How does a small protein grip a surface that offers greasy patches, small polar side chains and charged groups side by side? This site on aspartate kinase spans helices, strands and loops, and a binder must cover its nonpolar parts without stranding polar groups that would otherwise bond to water. Everything said here about structures and binding comes from computed predictions, not from measurement.

Target sequence: MSGETNLTTLIRNMSPVLQAGEFVFSTVKNTDNIPREDSIGEFKEQEGVTIILDRKKAEQLNLSYEYIASWITLKIHSSLDAVGLTAIFSTELAKHEISCNVISGYYHDHIFVDKKDENKAISVLKKLSKNYEE

Starting design, a 93-residue minibinder: SRLPEMIRAALEEFKERGVFDDPEKKEEFLREFEEKFPLLDLDEENADFTVRPEAAGKLSSENEKDYFAELYGFLFQFGNRYFFFFFRFKSSQ

Predicted structure:
Amino acid sequence: MSGETNLTTLIRNMSPVLQAGEFVFSTVKNTDNIPREDSIGEFKEQEGVTIILDRKKAEQLNLSYEYIASWITLKIHSSLDAVGLTAIFSTELAKHEISCNVISGYYHDHIFVDKKDENKAISVLKKLSKNYEE
Amino acid sequence: SRLPEMIRAALEEFKERGVFDDPEKKEEFLREFEEKFPLLDLDEENADFTVRPEAAGKLSSENEKDYFAELYGFLFQFGNRYFFFFFRFKSSQ
């Protein structure tokens, strides 16, 4: 079944879930020395490969990072064609001065926020979902 | 408020990814930006923005926060047309 595309339905049913653990964004020239099972996500850029992985694993691999992230998954199955979803939740987080990184997976959107903001981010997203269009 | 810093970080990401160097992406961005945020001037070369002088008095402290938050959301959505994910802040170069 294709993902949901109705924006109101998507927002009201986002179902944000905080994943256990601590995660980091790092960059490497290549992933030859990065065990595939350790990488949660990868994106090839002109300057190198951005990788997302468990903080402790990154430290074991001597990878640098600039912040420790918490991983929030939106459990609703969204379509990549869903216009406006990212703008709405990123705007709401920004009203509370929370920036985020978003990875749109095949099934779900994944939101990474600074760990210090994880509880507030979850609360903001749940309130947005409950009150949308009020 | 940290919203201006958040917006500048997003604009810096756009600059680093070549959005403003691609004529078609730049035109698309500027057209949508000017339509949605007529109270602001964009400085794409320096990854910055300012409130137009003629907009003085149209932005209270409260509606300014909402206006800037909408700009941030717009930048995130625009970036998602071309990138898989969007970094929150970049470290200083």
């Amino acid at each position: 079944m294709s993902g949901e595309t109705n924006l109101t339905t998507l927002i009201r049913n986002m179902s944000p879930v905080l994943q256990a653990g601590e995660f980091v964004f790092s960059t490497v020239k290549n992933t030859d020395n990065i065990p595939r099972e350790d990488s949660i996500g990868e994106f090839k850029e002109q300057e190198g490969v951005t990788i997302i992985l468990d903080r402790k694993k990154a430290e074991q691999l001597n990878l640098s990072y600039e912040y420790i992230a918490s991983w929030i998954t939106l459990k609703i199955h969204s379509s990549l064609d869903a216009v406006g979803l990212t703008a709405i939740f990123s705007t709401e987080l920004a009203k509370h001065e929370i920036s985020c990184n978003v990875i749109s997976g095949y099934y779900h959107d994944h939101i990474f926020v600074d760990k210090k903001d994880e509880n507030k981010a979850i609360s903001v997203l749940k309130k947005l979902s409950k009150n949308y269009e009020e | 408020s940290r919203l201006p810093e958040m917006i500048r970080a997003a604009l810096e990401e756009f600059k680093e990814r070549g959005v403003f160097d691609d004529p078609e992406k730049k035109e698309e961005f500027l057209r949508e930006f000017e339509e949605k945020f007529p109270l602001l001037d964009l400085d794409e070369e320096n990854a910055d923005f300012t409130v137009r002088p003629e907009a003085a008095g149209k932005l209270s402290s409260e509606n300014e926060k909402d206006y800037f938050a909408e700009l941030y959301g717009f930048l995130f959505q625009f970036g998602n047309r071309y990138f898989f994910f969007f970094f929150r802040f970049k470290s200083s170069q």

The binder's first and third helices lie along the target's helical stretch from Thr86 to Lys95 and the loop after it. Its C-terminal loop runs beside the strand containing the target's Asn101. Every swap below is in the binder, and each mutant is made from, and compared with, the best design so far.

What happens with A69K+Y72T+F87S+S91L?

Prediction: The mutant ranks worse and is dropped, with no reliable placement on the target. The binder's Ala69 and Tyr72 both touched the target's Ala94, while its Phe87 lay against the target's Phe25, Thr50 and Asn101. Shrinking two aromatic side chains plausibly costs buried surface, but no single swap can be blamed.

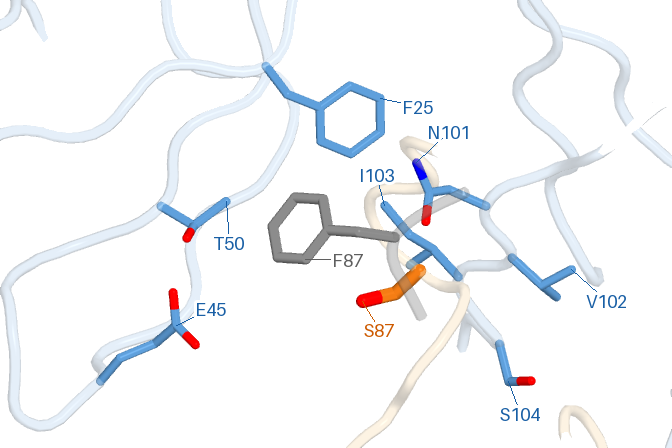
F87S near the target's Phe25, Thr50 and Asn101, with the old side chain gray, the new one orange and target residues blue. Here and below, any dashes link polar atoms that lie close in one sampled model; only those that persist from model to model count as bonds in the text.

How does Y72E+F76Y+F84M+F87L fare?

Prediction: It comes out behind, and its binding position is uncertain. All the replaced residues were aromatic contacts: in helix 3, Tyr72 and Phe76 met the target's Ser90, and in the loop, Phe84 and Phe87 met its Phe43 and Phe25 respectively. Added polarity in the helix or the loss of rings in the loop could be responsible.

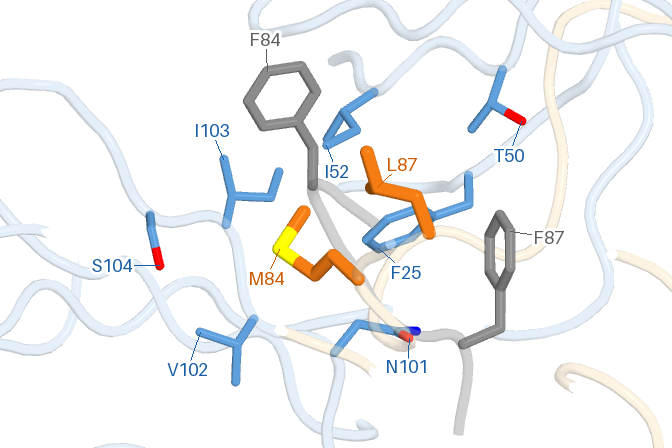
F84M and F87L near the target's Phe25, Thr50 and Ile103.

What about M6A+D66L+E70L+F76S?

Prediction: The combination is predicted to be damaging, and no dependable complex emerges. Met6, in helix 1, reached the target's Ala94, Glu97 and Ser99, and Phe76 covered its Ser90, Cys100 and Val102. Alanine and serine offer far less surface, which new leucines near the target's Lys95 and Thr91 may not make up for.

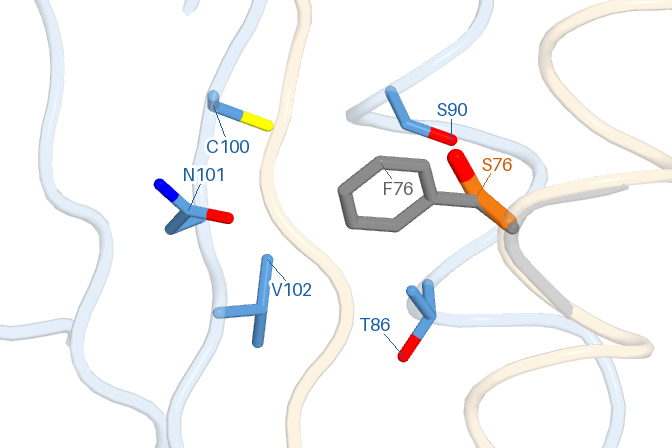
F76S beside the target's Ser90, Cys100 and Val102.

Where does G73L+F76L+N80D+F87M land?

Prediction: It ranks worse, without a trustworthy docked arrangement. Gly73 sat close to the target's Ala87, Ser90 and Thr91, where leucine might be crowded. The mutant also puts a charge on Asn80, which hydrogen-bonded to the target's Thr86, and removes the rings at 76 and 87. These effects cannot be separated.

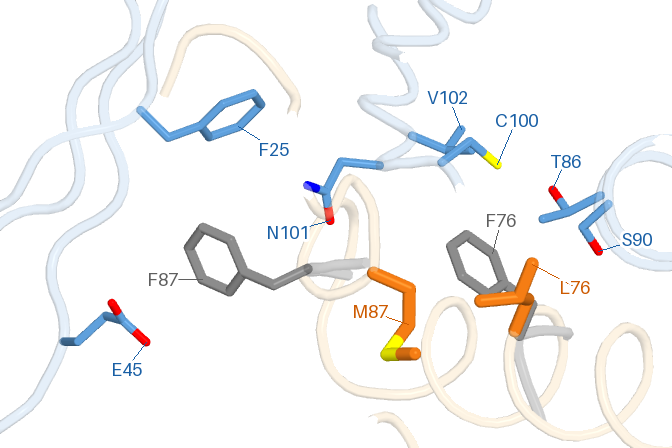
F76L and F87M with the target's Phe25, Ser90 and Val102.

What does R2L do?

Prediction: The swap is predicted to be tolerated, but brings no clear gain and is not kept. Leucine retains Arg2's backbone hydrogen bond to the target's Glu97, leans against that residue, and removes a positive charge near the target's Lys116. The binder's Phe85 also picks up the target's Ile52. A backbone bond needs no particular side chain, which may explain the indifference.

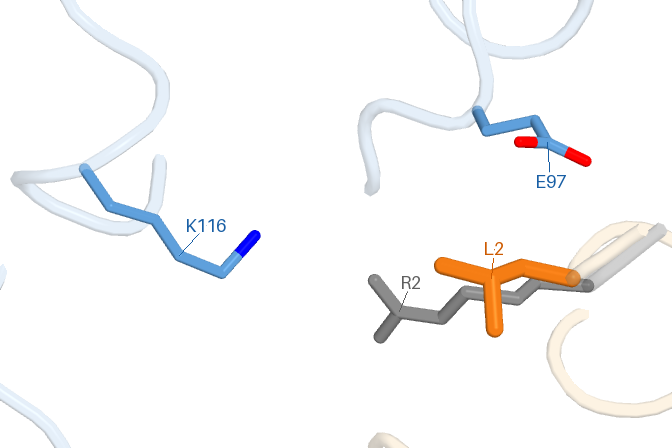
R2L beside the target's Glu97 and Lys116.

And A69L by itself?

Prediction: This swap is predicted to weaken binding, leaving the binder without a convincing position. Ala69 nestled against the target's Ala94 and Lys95, with its backbone bonded to Thr91. Leucine is also nonpolar, so size is the likely problem where the helices approach so closely. That would also fit the earlier mutant carrying lysine here.

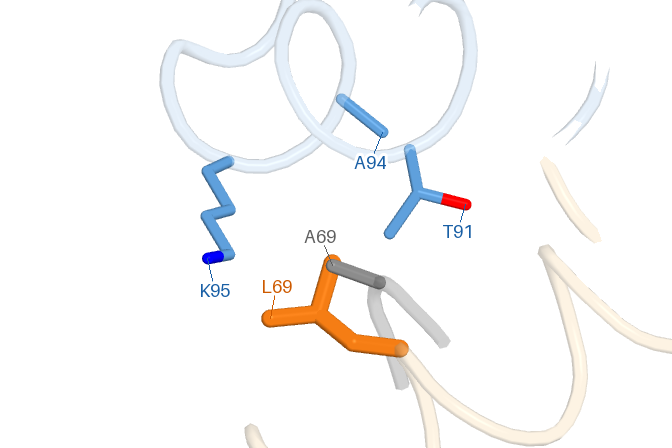
A69L facing the target's Thr91, Ala94 and Lys95.

What follows from G73A?

Prediction: The ranking hardly moves, so glycine stays. Where Gly73 only grazed the target helix, the new methyl group rests on Thr91. Meanwhile the binder's Met6 loses the target's Ala94, and its Ala69 loses the backbone bond to Thr91. The gain and the losses may cancel.

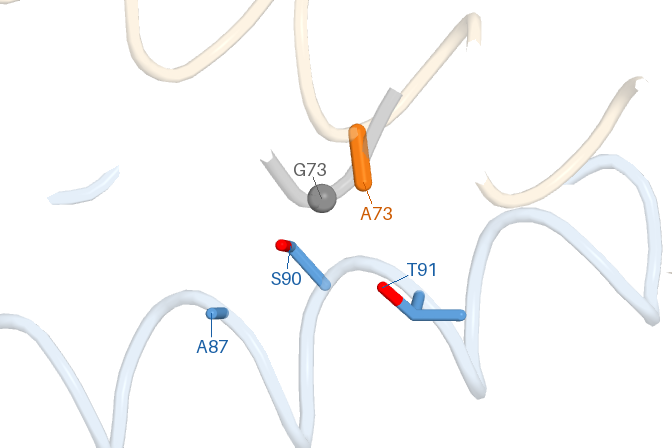
G73A opposite the target's Ala87, Ser90 and Thr91.

How does M6F+E70R+Y72F+N80D compare?

Prediction: It falls behind, and the modelled complex is unreliable. A rigid ring replaces the flexible Met6 beside the target's Ala94, the charge next to its Thr91 is reversed, and Tyr72 loses its hydroxyl. Aspartate also lacks the donor group that Asn80 could offer the target's Thr86. The cause remains unresolved.

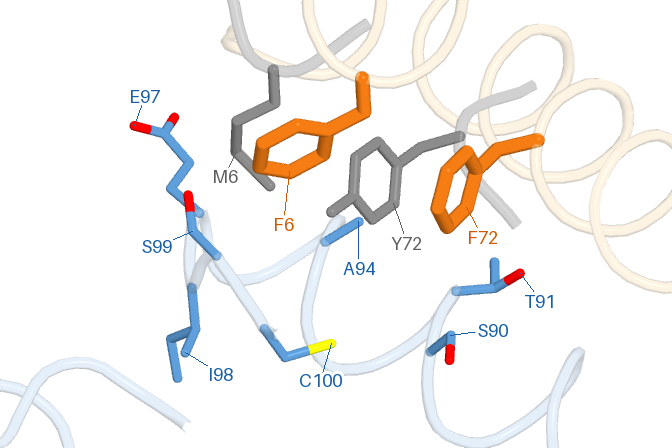
M6F and Y72F around the target's Ser90, Ala94 and Ser99.

What if E70R is made alone?

Prediction: It ranks about level and is set aside. Glu70 rested on the target's Thr91, which arginine only brushes. The binder's Ala69 loses contact with the target's Ala94, and its Arg2 is no longer near Lys116. Charge at 70 seems to matter little, so this swap alone probably does not explain the previous result.

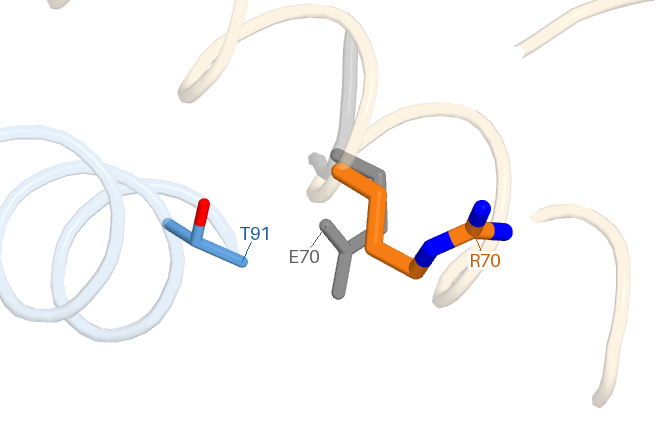
E70R next to the target's Thr91.

What is the effect of R2E+Y72F+F86V+R88A?

Prediction: These swaps are predicted to weaken binding, and the binder finds no well-defined position. Arg2 and Arg88 bonded through their backbones to the target's Glu97 and Asn101 respectively, while Phe86 skimmed its Cys100 to Val102. Glutamate at 2 might be repelled by Glu97. Y72F again appears in a losing mutant, but its own contribution is unknown.

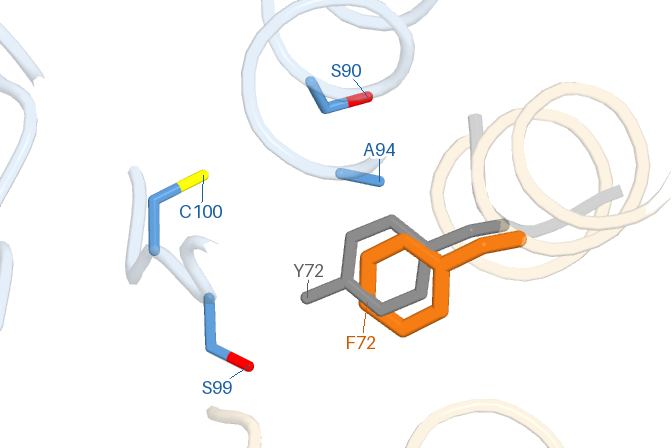
Y72F near the target's Ser90, Ala94 and Cys100.

How about L3Y+F76R+Q77M+F89L?

Prediction: The mutant ranks worse, with its placement in doubt. The binder's Leu3, Gln77 and Phe89 touched the target's Ala94, Ala87 and Ser99 respectively. Arginine at 76 would bring a charge toward the target's nonpolar Cys100 and Val102, a plausible penalty, though the other swaps may contribute.

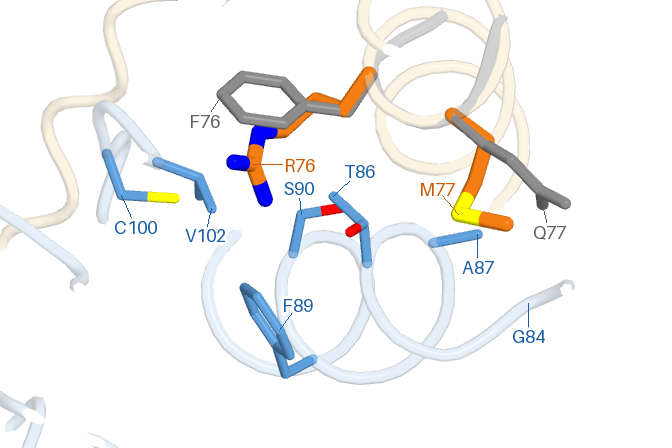
F76R and Q77M near the target's Ala87, Ser90 and Val102.

What does F76L do alone?

Prediction: It is predicted to strengthen binding greatly, and becomes the best design so far. Leucine keeps the contact with the target's Ser90 but gives up Cys100 and Val102. The binder's Tyr72 now hydrogen-bonds to the target's backbone at Cys100, and its Gln77 to the backbone at Thr86 and Ala87.

A smaller, still nonpolar side chain probably lets helix 3 settle so that its neighbours can make these bonds. The same swap was present in G73L+F76L+N80D+F87M, where its companions apparently masked the benefit.

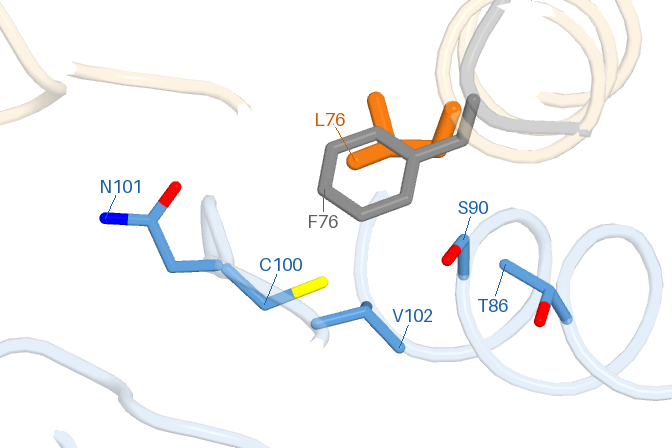
F76L beside the target's Ser90, Cys100 and Val102.

With Leu76 in place, what comes of F14L+F84P+R88P+K90R?

Prediction: The set is predicted to be advantageous, and all of it is carried forward. Position 84 trades phenylalanine's contacts with the target's Phe43 and Ile103 for a backbone-to-backbone hydrogen bond with Ser104. Pro88 gives up Arg88's salt bridge to the target's Glu45, but Arg90 takes it over, from a position where lysine had no lasting contact. Position 14 stays out of the interface.

Elsewhere, the binder's Met6 gains the target's Ile98 and its Asn80 presses against Thr86, although its Glu16 now lies near the like-charged Glu47. The prolines may stiffen the loop in a useful shape, but the credit belongs to the group.

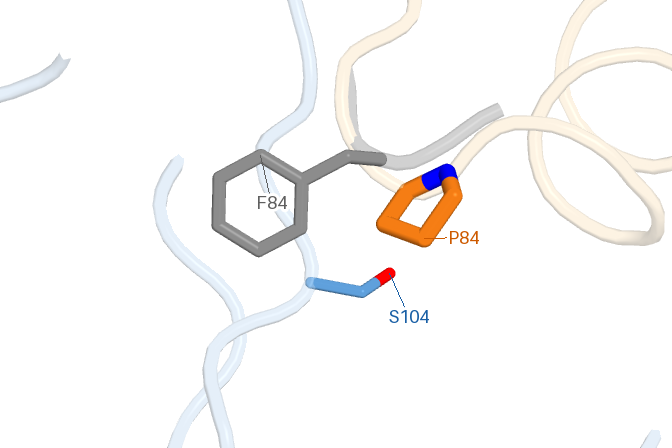
F84P beside the target's Ser104, with the old binder laid onto the new pose.

Where does R17K+F87D+P88E+S91T stand?

Prediction: It comes out far behind, with no credible bound position. The binder's Phe87 sat among the target's Phe25, Thr50, Ile52, Asn101 and Ile103, and aspartate should be costly on so nonpolar a patch. That is the leading suspect, but Pro88 is also lost, and the residues touching the target's Phe43 and Glu66 change too.

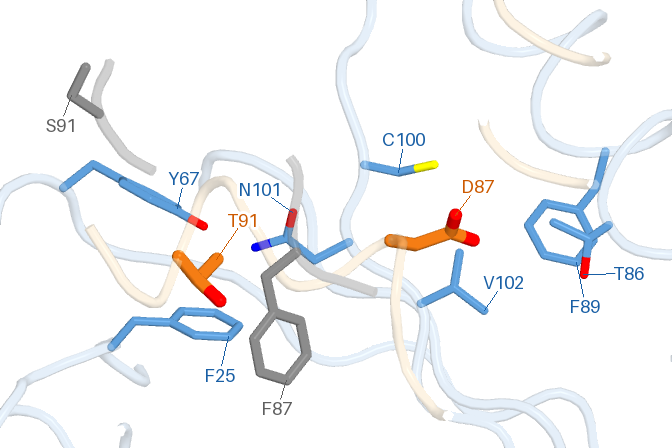
F87D and S91T with the target's Phe25, Tyr67 and Asn101.

What results from R17A+E70D+Q77K+P84L?

Prediction: The mutant is predicted to be severely damaging. Lys77 still touches the target's Ala87 but loses Gln77's hydrogen bonds to the backbone of Gly84, Thr86 and Ala87. Leu84 loses the bond to the target's Ser104, Ala17 no longer reaches its Phe43, and Asp70 scarcely meets its Thr91. The binder's Met6, Tyr72 and Asn80 also shed contacts. Ala69 regains its bond to the target's Thr91, apparently too little to offset such widespread losses.

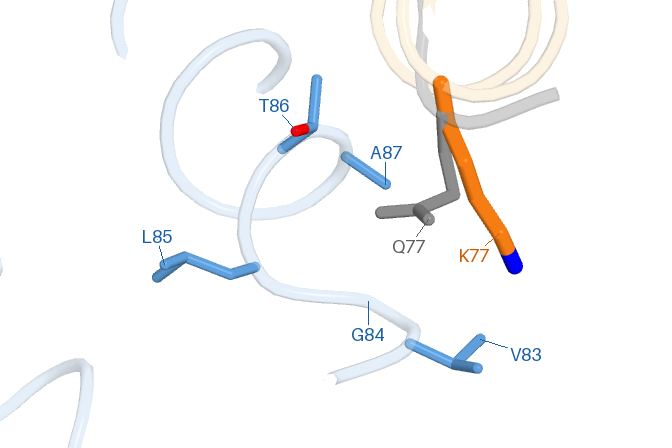
Q77K beside the target's Gly84, Thr86 and Ala87.

What does N80A change?

Prediction: The swap is predicted to be roughly neutral and is not adopted. Alanine still touches the target's Thr86 but loses Asn80's hydrogen bonds to Thr86 and Ser104. Those bonds may gain little over bonding to water, or alanine's preference for helices may compensate.

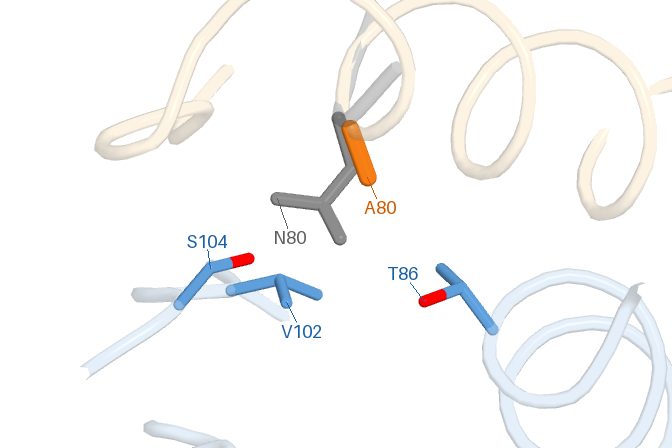
N80A near the target's Thr86 and Ser104.

The best design overall carries F14L+F76L+F84P+R88P+K90R. It ranks far better than the start, and its interface is predicted with confidence.

Final sequence: SRLPEMIRAALEELKERGVFDDPEKKEEFLREFEEKFPLLDLDEENADFTVRPEAAGKLSSENEKDYFAELYGFLLQFGNRYFPFFFPFRSSQ

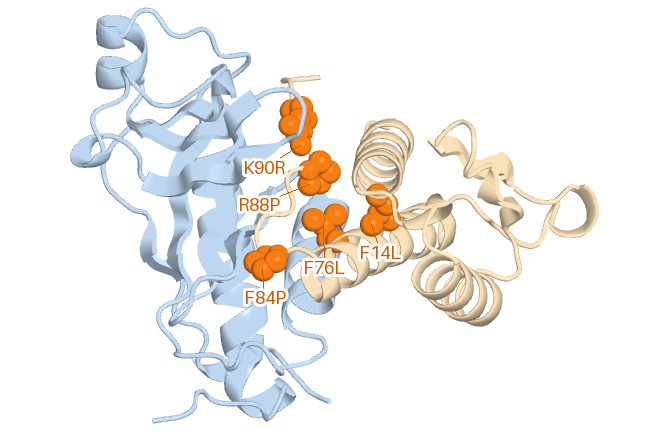
The whole final complex, with the target pale blue, the binder pale orange and side chains that differ from the start as orange spheres.

Against the target's helix, the predictions favor a close fit: alanine at binder position 69, glycine or alanine at 73, and leucine in place of phenylalanine at 76, the clearest single gain. Tyr72 and Gln77 supply hydrogen bonds to the target's backbone, and Met6 adds nonpolar contact. Positions 2, 70 and 80 each accept a quite different side chain.

Along the target's strands, the favored loop pairs backbone with backbone through Pro84 and Phe86, lays Phe85 and Phe87 on the nonpolar patch around the target's Phe25, Phe43 and Ile103, and combines Pro88 with an Arg90 that reaches the target's Glu45. The predictions argue against bulk at 69. Less certainly, because these swaps come only in groups, they also argue against small polar or charged residues at 76 and 87, and against giving up Tyr72, Gln77 or Pro84.